User: The target is MmpS5 from Mycobacteriaceae, with the sequence GPLGSDDPEPFDPKVVTYEIFGTPGAVVDINYLDLDARTQRVNDVTLPWSITLSTTAPSALAHIVAQGNADHIGCRIIVDGELRVESVSTGVNAQTYCIEKSA

The starting nanobody, numbered sequentially along the chain, is QVQLVESGGGLVQAGGSLRLSCAASGFTFKLSDMYWYRQAPGKEREWVAAISISLLLIEYADSVKGRFTISRDNAKNTVYLQMNSLKPEDTAVYYCYVYKSGDYWGQGTQVTVSA

Computed backbone of the complex, before any changes:
């Protein structure tokens, strides 16, 4: 059909979960993209932490960064129940980030 | 709904061993980090051990390192705590814990270590 009339039909919601884990009780600052590519900032968060977001878009950019005073800090991006990326960093003031370009 | 059920507690002499189990249901166990905490009478609940989903992170509180071992069996949706060389100061109610959009605790299992 014409342009515009071939837009994808709405899908079942795509569900993206960000998780930040590590040394229990550690306090970290988190920056993540919501599924509309807007930056969200959460400060002074005690681990473990997670947030679950949804979208009807066929894909989305998922990106999360966390940093804080923890011996170990890790991130995960889970899309529709499947682990897509995990990263773990160690050391003083360690920073972790996870990106999934086609969530 | 999330359910966590601990078992395996009991009375044991100092130097003895116990193995705790936590049977989990109501969430995707293999995609969840699992934790053990304990609470002695008159004290705050304290973290004991953690095990991540990928096993890249297995951590213990300093007071139990070398004596306790956490493990998991994803086929049985169960996390374990093997406690060796038990001391009277290990006496506590032991709790299984998971964070999934909120905090979920089991009912706990009592461990009592006599001198």
């Amino acid at each position: 059909g014409p342009l515009g009339s071939d837009d994808p039909e709405p899908f079942d919601p795509k569900v993206v979960t960000y998780e930040i884990f590590g040394t229990p009780g550690a306090v970290v600052d988190i920056n993540y993209l919501d599924l509309d590519a807007r930056t969200q900032r959460v400060n002074d968060v005690t681990l473990p932490w997670s947030i679950t977001l949804s979208t009807t878009a066929p894909s989305a950019l998922a990106h999360i960064v966390a940093q804080g005073n923890a011996d170990h800090i890790g991130c995960r991006i889970i899309v529709d129940g499947e682990l897509r990326v995990e990263s773990v960093s160690t050391g003083v003031n360690a920073q972790t980030y996870c990106i999934e370009k086609s969530a | 709904q999330v359910q966590l059920v601990e078992s395996g507690g009991g009375l044991v002499q100092a130097g003895g061993s116990l193995r705790l189990s936590c049977a989990a249901s109501g969430f995707t166990f293999k995609l969840s980090d699992m934790y053990w905490y304990r609470q002695a009478p008159g004290k705050e609940r304290e973290w004991v051990a953690a095990i991540s989903i990928s096993l890249l992170l297995i951590e213990y509180a300093d007071s139990v390192k070398g004596r306790f071992t956490i493990s998991r069996d994803n086929a049985k949706n169960t996390v374990y705590l093997q406690m060796n060389s038990l001391k009277p100061e290990d006496t506590a109610v032991y709790y299984c814990y998971v964070y999934k959009s909120g905090d979920y605790w089991g009912q706990g299992t009592q461990v009592t270590v006599s001198a």

Reply: All structures and binding effects here are computed from modelled interfaces, not measured.

User: The binder's Leu31, in CDR1, packs against target Gly81. State how L31I is predicted to alter the interaction.

Reply: The predicted interaction is diminished, so the starting design remains the incumbent. The candidate finds no reliable pose, leaving no contacts to explain why.

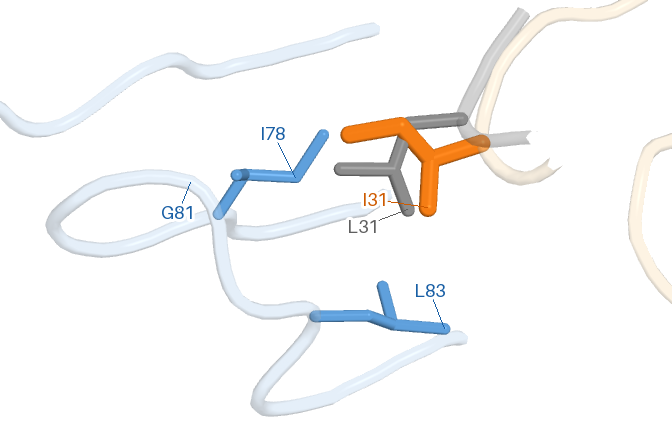
L31I near target Ile78, Gly81 and Leu83, with the old side chain gray, the new one orange and target residues blue. In every panel, a dashed line is a polar contact in that particular model; the text counts only contacts that most of the models share.

User: Ile53 in CDR2 rests on target Arg76 and Leu83. Is the I53L candidate predicted to bind worse than the incumbent?

Reply: No, better, and it becomes the incumbent. Leu53 keeps the Arg76 contact but leaves Leu83. With no contact gained, the cause is uncertain, though branching farther from the backbone may let it settle more comfortably against the arginine.

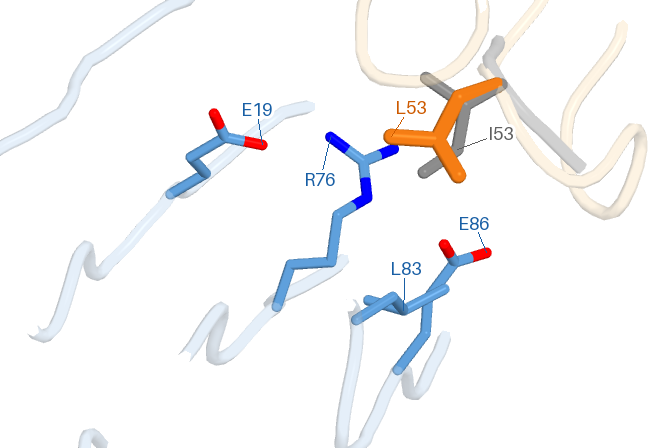
I53L with target Glu19, Arg76, Leu83 and Glu86.

User: Glu59 in CDR2 hydrogen-bonds to target Thr23, including its backbone, and packs against Thr23 and His72. What's E59Y likely to do to binding?

Reply: Likely diminish it, so Glu59 stays. The tyrosine bonds to the target's Gly22 backbone and lies against Gly22, Pro24 and His72. Binder Asp33 gains target Phe21, while binder Leu57 loses Gly22. The added packing apparently fails to repay the lost Thr23 bonds.

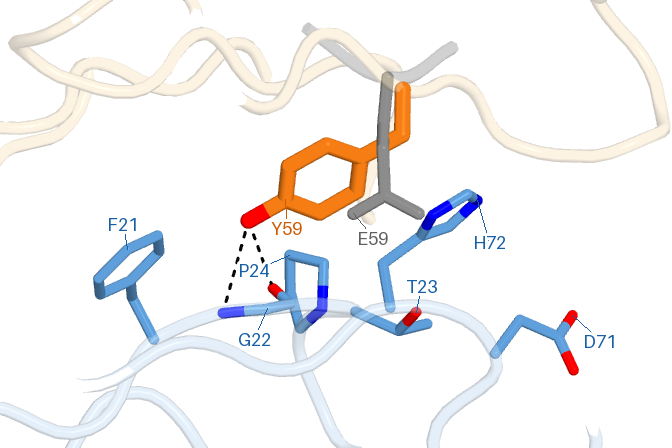
E59Y with target Phe21, Gly22, Thr23, Pro24, Asp71 and His72.

User: In CDR2, Ser54 hydrogen-bonds to target Glu86, and Leu56 packs on Glu86 and Val88. Ser101 in CDR3 has no steady contact. How do S54T, L56K and S101A together alter the modelled interaction?

Reply: It is enhanced, and all three carry forward. Thr54 keeps the hydrogen bond and adds packing against Glu86. Lys56 only grazes Glu86 and Val88, and Ala101 brushes target Ser50. Threonine's methyl group or a positive charge near the glutamate could help, but no single change can take the credit.

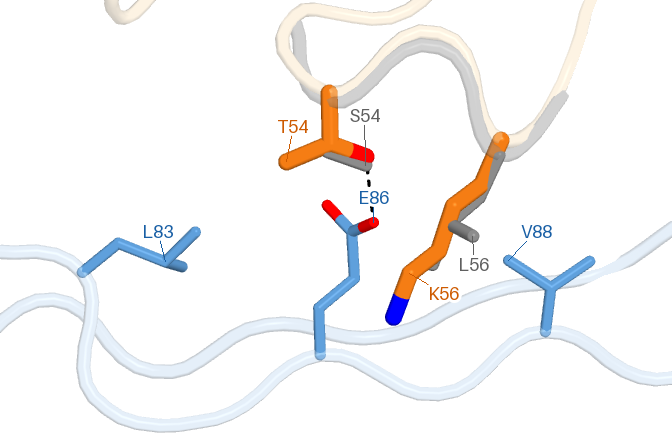
S54T and L56K with target Leu83, Glu86 and Val88.

User: Tyr99 in CDR3 lies across target Pro48, Trp49 and Ser50. Is Y99E expected to bind worse than the incumbent?

Reply: Yes, far worse. Glu99 touches Pro48 and hydrogen-bonds to Ser50, and binder Tyr35 also reaches Pro48, but the Trp49 contact is gone. This patch probably suits a broad ring better than a charge that is costly to strip of water.

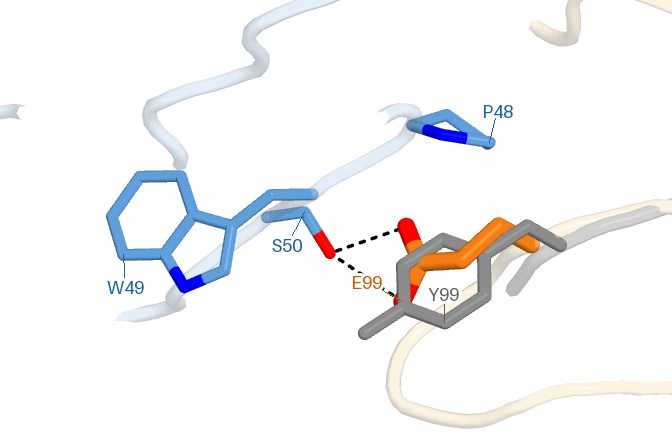
Y99E with target Pro48, Trp49 and Ser50.

User: The binder's Thr54 both bonds to and packs against target Glu86. What's T54V likely to do to binding?

Reply: Likely diminish it greatly, and no dependable pose emerges. Valine has nearly the same shape as threonine but lacks the hydroxyl, which suggests that the hydrogen bond to Glu86 is important.

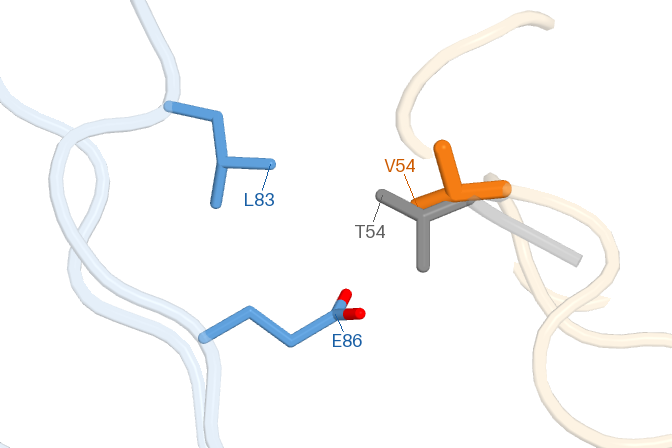
T54V with target Leu83 and Glu86.

User: Leu57 in CDR2 nestles against target Phe21, Gly22 and His72. State the predicted effect of L57S on the interaction.

Reply: It is diminished. Ser57 hydrogen-bonds to His72 but gives up the packing, and binder Glu59 loses its bond to target Thr23. A small polar group seems a poor substitute for nonpolar bulk beside these rings.

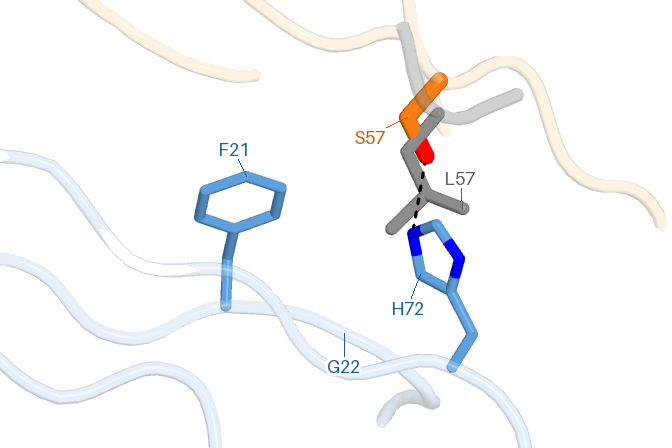
L57S with target Phe21, Gly22 and His72.

User: Starting again from Leu57 and those three contacts, is L57P predicted to bind worse than the incumbent?

Reply: Yes, much worse. Pro57 holds no steady contact, and binder Thr54 stops packing against target Glu86. Proline probably lacks leucine's reach, and its constrained backbone may also distort CDR2.

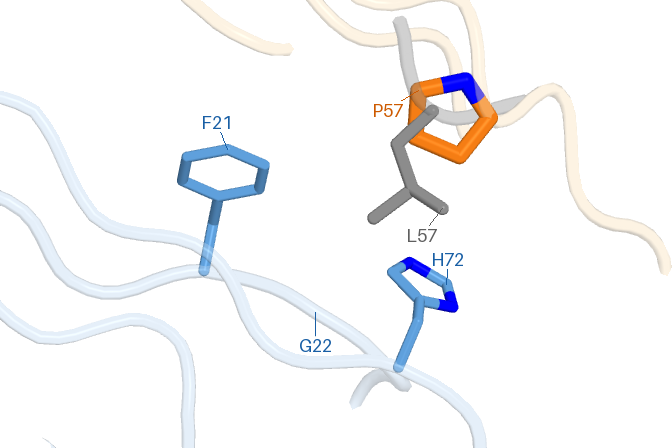
L57P with target Phe21, Gly22 and His72.

User: In the incumbent, Leu31 only just reaches target Gly81. What's L31Q likely to do to binding?

Reply: Likely diminish it. Gln31 makes no lasting contact. Binder Lys56 gains packing on target Glu86, while binder Lys100 loses its salt bridge to target Glu19. Leucine may help shape CDR1, since its faint contact explains little.

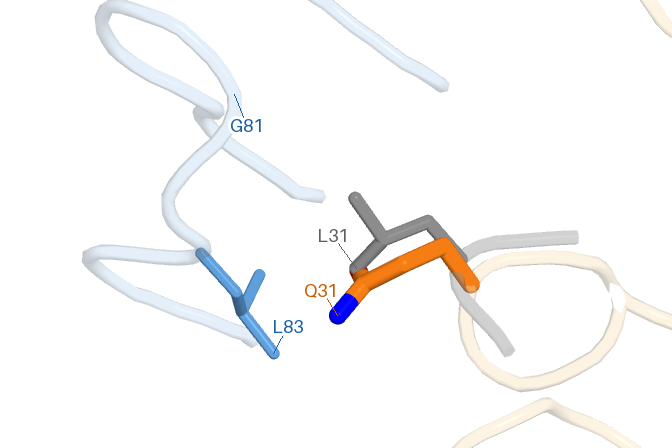
L31Q with target Gly81 and Leu83.

User: The binder's Thr54 holds target Glu86, Lys56 grazes Glu86 and Val88, and Ala101 brushes Ser50. How do T54S, K56E and A101S alter the predicted interaction?

Reply: It is sharply diminished. Ser54 keeps only the hydrogen bond, Glu56 puts a negative charge near Glu86, and both Ser101 and binder Tyr99 lose touch with Ser50. Repulsion between the glutamates is plausible, although the changes are not separated.

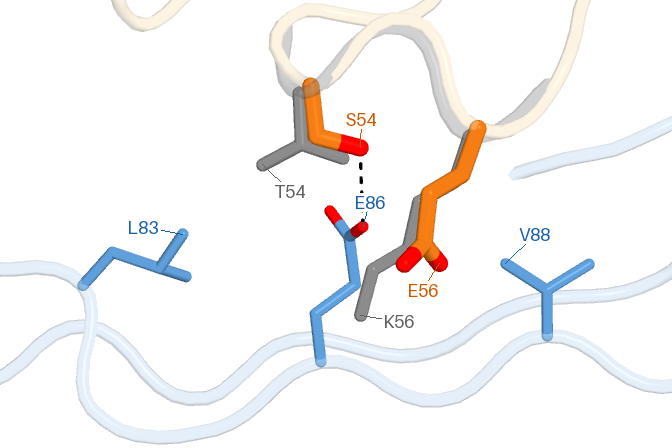
T54S and K56E with target Leu83, Glu86 and Val88.

User: Ser52 in CDR2 lightly touches target Phe21 and Arg76. Is S52D expected to bind worse than the incumbent?

Reply: Yes, far worse. Asp52 forms a salt bridge with Arg76 but also sits close to the target's negative Glu86. Binder Glu59 loses its bond to target Thr23, and binder Tyr99 comes off target Ser50. Repulsion and these losses probably outweigh the new bridge.

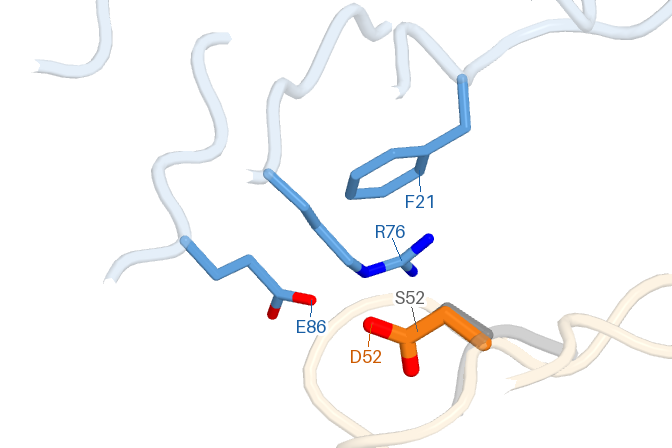
S52D with target Phe21, Arg76 and Glu86.

User: Asp33 in CDR1 forms a salt bridge with target Arg76, and Ser52 skims Phe21 and Arg76. Glu59 bonds to target Thr23 and packs on His72, near the like-charged Asp71. What are D33T, S52T and E59Q likely to do to binding?

Reply: Likely diminish it greatly. The candidate has no trustworthy pose. Removing the charge that pairs with Arg76 is a reasonable suspect, but any of the three changes could contribute.

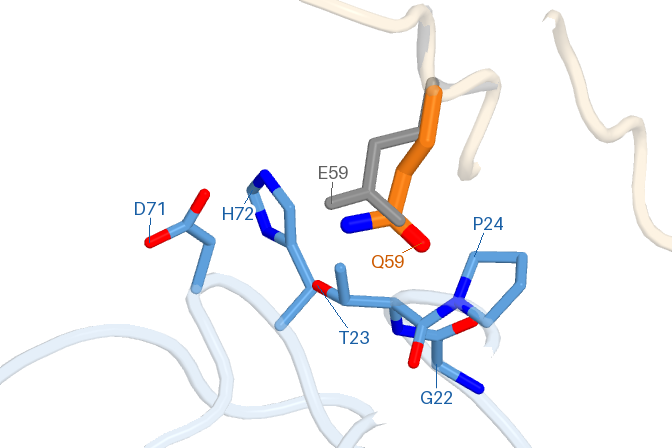
E59Q, overlaid on the incumbent's pose, with target Gly22, Thr23, Pro24, Asp71 and His72.

User: Tyr97 in CDR3 makes only glancing contact with target Pro48. State how Y97M alters the modelled interaction.

Reply: It is enhanced, making this candidate the incumbent. Met97 has no steady target contact, and the salt bridge from binder Lys100 to target Glu19 disappears. The contacts don't explain the gain, but they suggest that this bridge is dispensable.

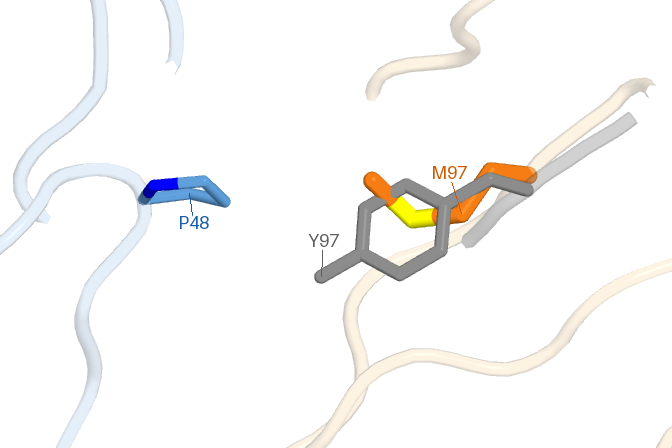
Y97M with target Pro48.

User: The binder's Asp33 pairs with target Arg76, Ser52 now packs on Phe21, and Leu57 covers Phe21, Gly22 and His72. Is a candidate with D33L, S52T and L57M predicted to bind worse?

Reply: Yes, far worse, with no convincing pose. Leucine cannot make the salt bridge to Arg76. However, both combinations that remove Asp33 also include S52T, so crowding at position 52 is another possibility, and Met57's role is unknown.

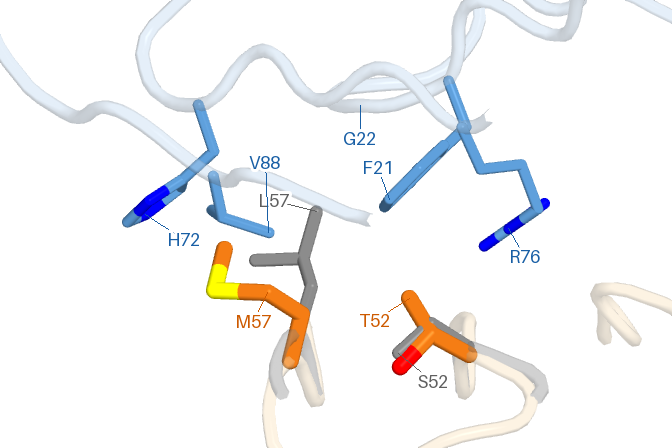
L57M and S52T, overlaid on the incumbent's pose, with target Phe21, Gly22, His72, Arg76 and Val88.

User: Lys30 in CDR1 has no stable contact, Thr54 holds target Glu86, and Lys56 now rests on target Val88. What are K30R, T54S and K56G likely to do to binding?

Reply: Likely diminish it greatly. Neither Arg30 nor Gly56 engages the target steadily, and Ser54 keeps the hydrogen bond without the packing. Binder Ala50 gains contact with target Pro24. Thinner coverage of Glu86 and Val88 may be responsible, though no change is isolated.

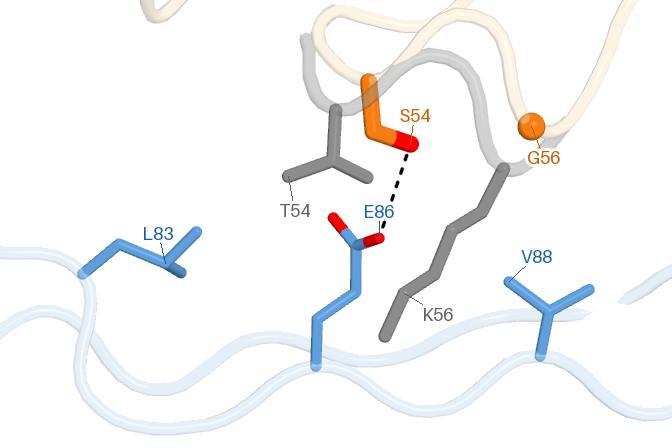
T54S and K56G with target Leu83, Glu86 and Val88.

User: Take the binder's Asp33, with its salt bridge to target Arg76. How does D33E alone alter the predicted interaction?

Reply: It is severely diminished, and no reliable pose is found. Glutamate keeps the charge but is one carbon longer, so the site probably needs aspartate's particular reach as well as its charge.

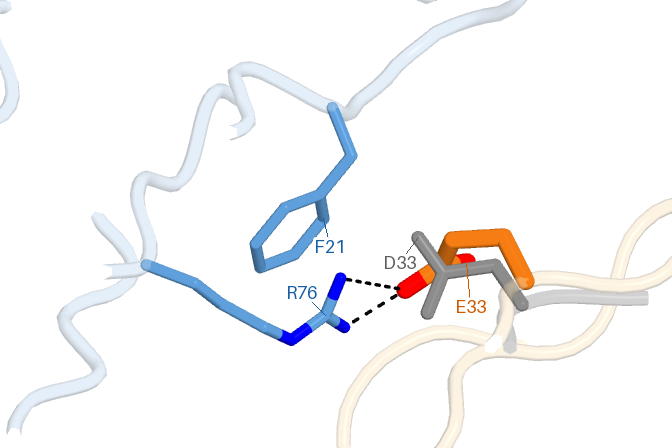
D33E with target Phe21 and Arg76.

User: The binder's Ser52 sits against target Phe21. Is S52N expected to bind worse than the incumbent?

Reply: No, they're comparable, and Ser52 stays. Asn52 keeps the Phe21 contact and adds a hydrogen bond to target Glu86, with no clear benefit. Asparagine is about the size of aspartate, which points to charge as the problem with S52D.

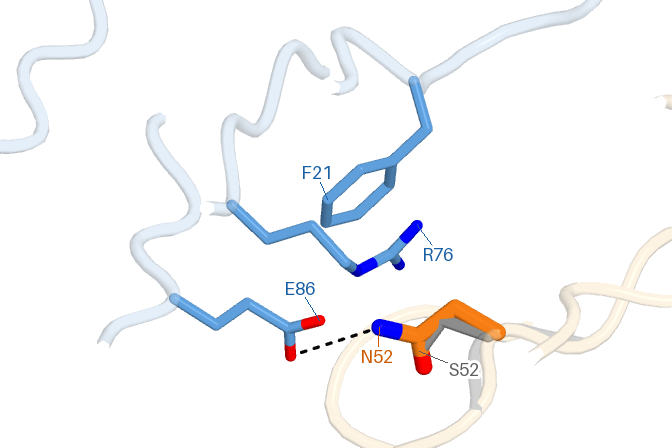
S52N with target Phe21, Arg76 and Glu86.

User: Thr54 still has its hydrogen bond and packing with target Glu86. What's T54G likely to do to binding?

Reply: Likely diminish it greatly. Gly54 has no steady contact, and new packing of binder Lys56 on Glu86 does not compensate. Glycine and valine both lack the hydroxyl, which strengthens the case for that hydrogen bond.

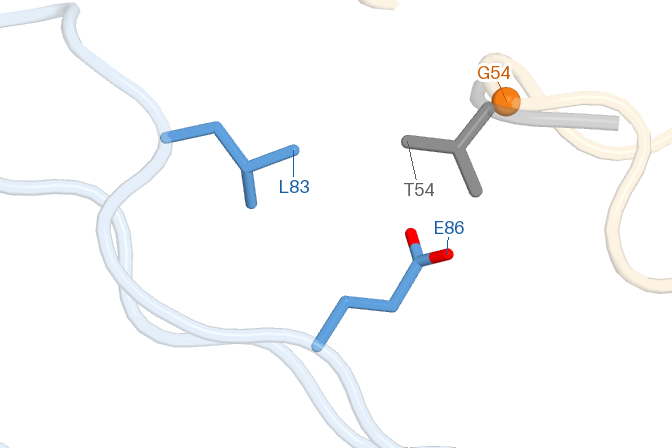
T54G with target Leu83 and Glu86.

User: The binder's Leu31 still just brushes target Gly81. State how L31I alters the predicted interaction in this incumbent.

Reply: It is diminished, as in the starting design, so Leu31 stays. Ile31 makes the same faint contact, leaving the loss unexplained. With glutamine also disfavored, leucine's shape may matter within the binder itself.

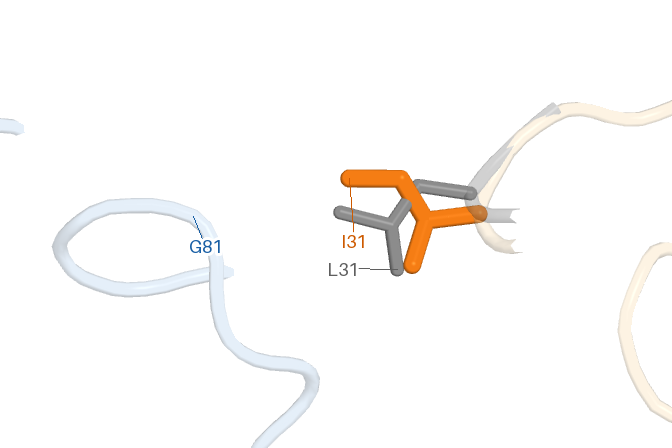
L31I with target Gly81.

User: Which design comes out best overall?

Reply: The incumbent carrying I53L, S54T, L56K, Y97M and S101A. It is predicted to bind far better than the start, with a confidently modelled interface. Its sequence is QVQLVESGGGLVQAGGSLRLSCAASGFTFKLSDMYWYRQAPGKEREWVAAISLTLKLIEYADSVKGRFTISRDNAKNTVYLQMNSLKPEDTAVYYCMVYKAGDYWGQGTQVTVSA

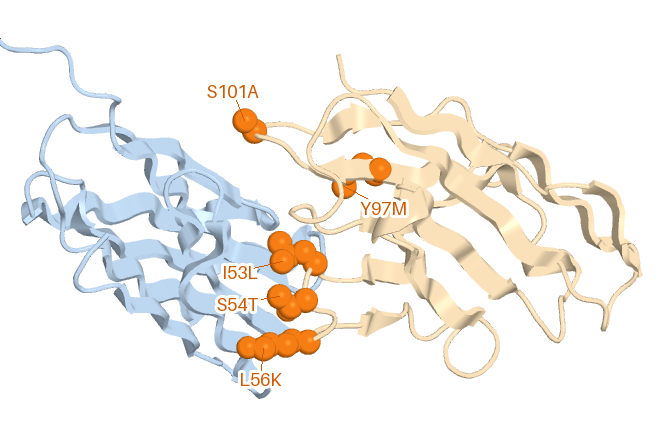
The whole final complex, with the target pale blue, the binder pale orange and side chains that differ from the start as orange spheres.

User: What does this target want from a binder?

Reply: The predictions favor precisely placed polar partners for two charged residues on the target's strands. Arg76 takes a short acid, binder Asp33, with Leu53 packed alongside. Glu86 takes a hydroxyl at binder position 54, where the best design has threonine, while the neighboring Lys56 rests on target Val88.

Around these, they favor nonpolar bulk at binder 57 against target Phe21, Gly22 and His72, and an aromatic ring at binder 99 across target Pro48, Trp49 and Ser50. Binder Glu59 bonds to target Thr23, and position 52 accepts neutral serine or asparagine beside Phe21. The binder's Tyr35 and Trp47 cover target Pro24, though neither is varied here. Leu31 and Met97 are preferred for reasons their contacts don't reveal.

The predictions argue against lengthening Asp33, removing the hydroxyl at 54, putting serine or proline at 57, and trading Tyr99 for an acid. They also disfavor negative charge near target Glu86, most clearly at binder 52 and possibly at 56, even when it brings a new salt bridge.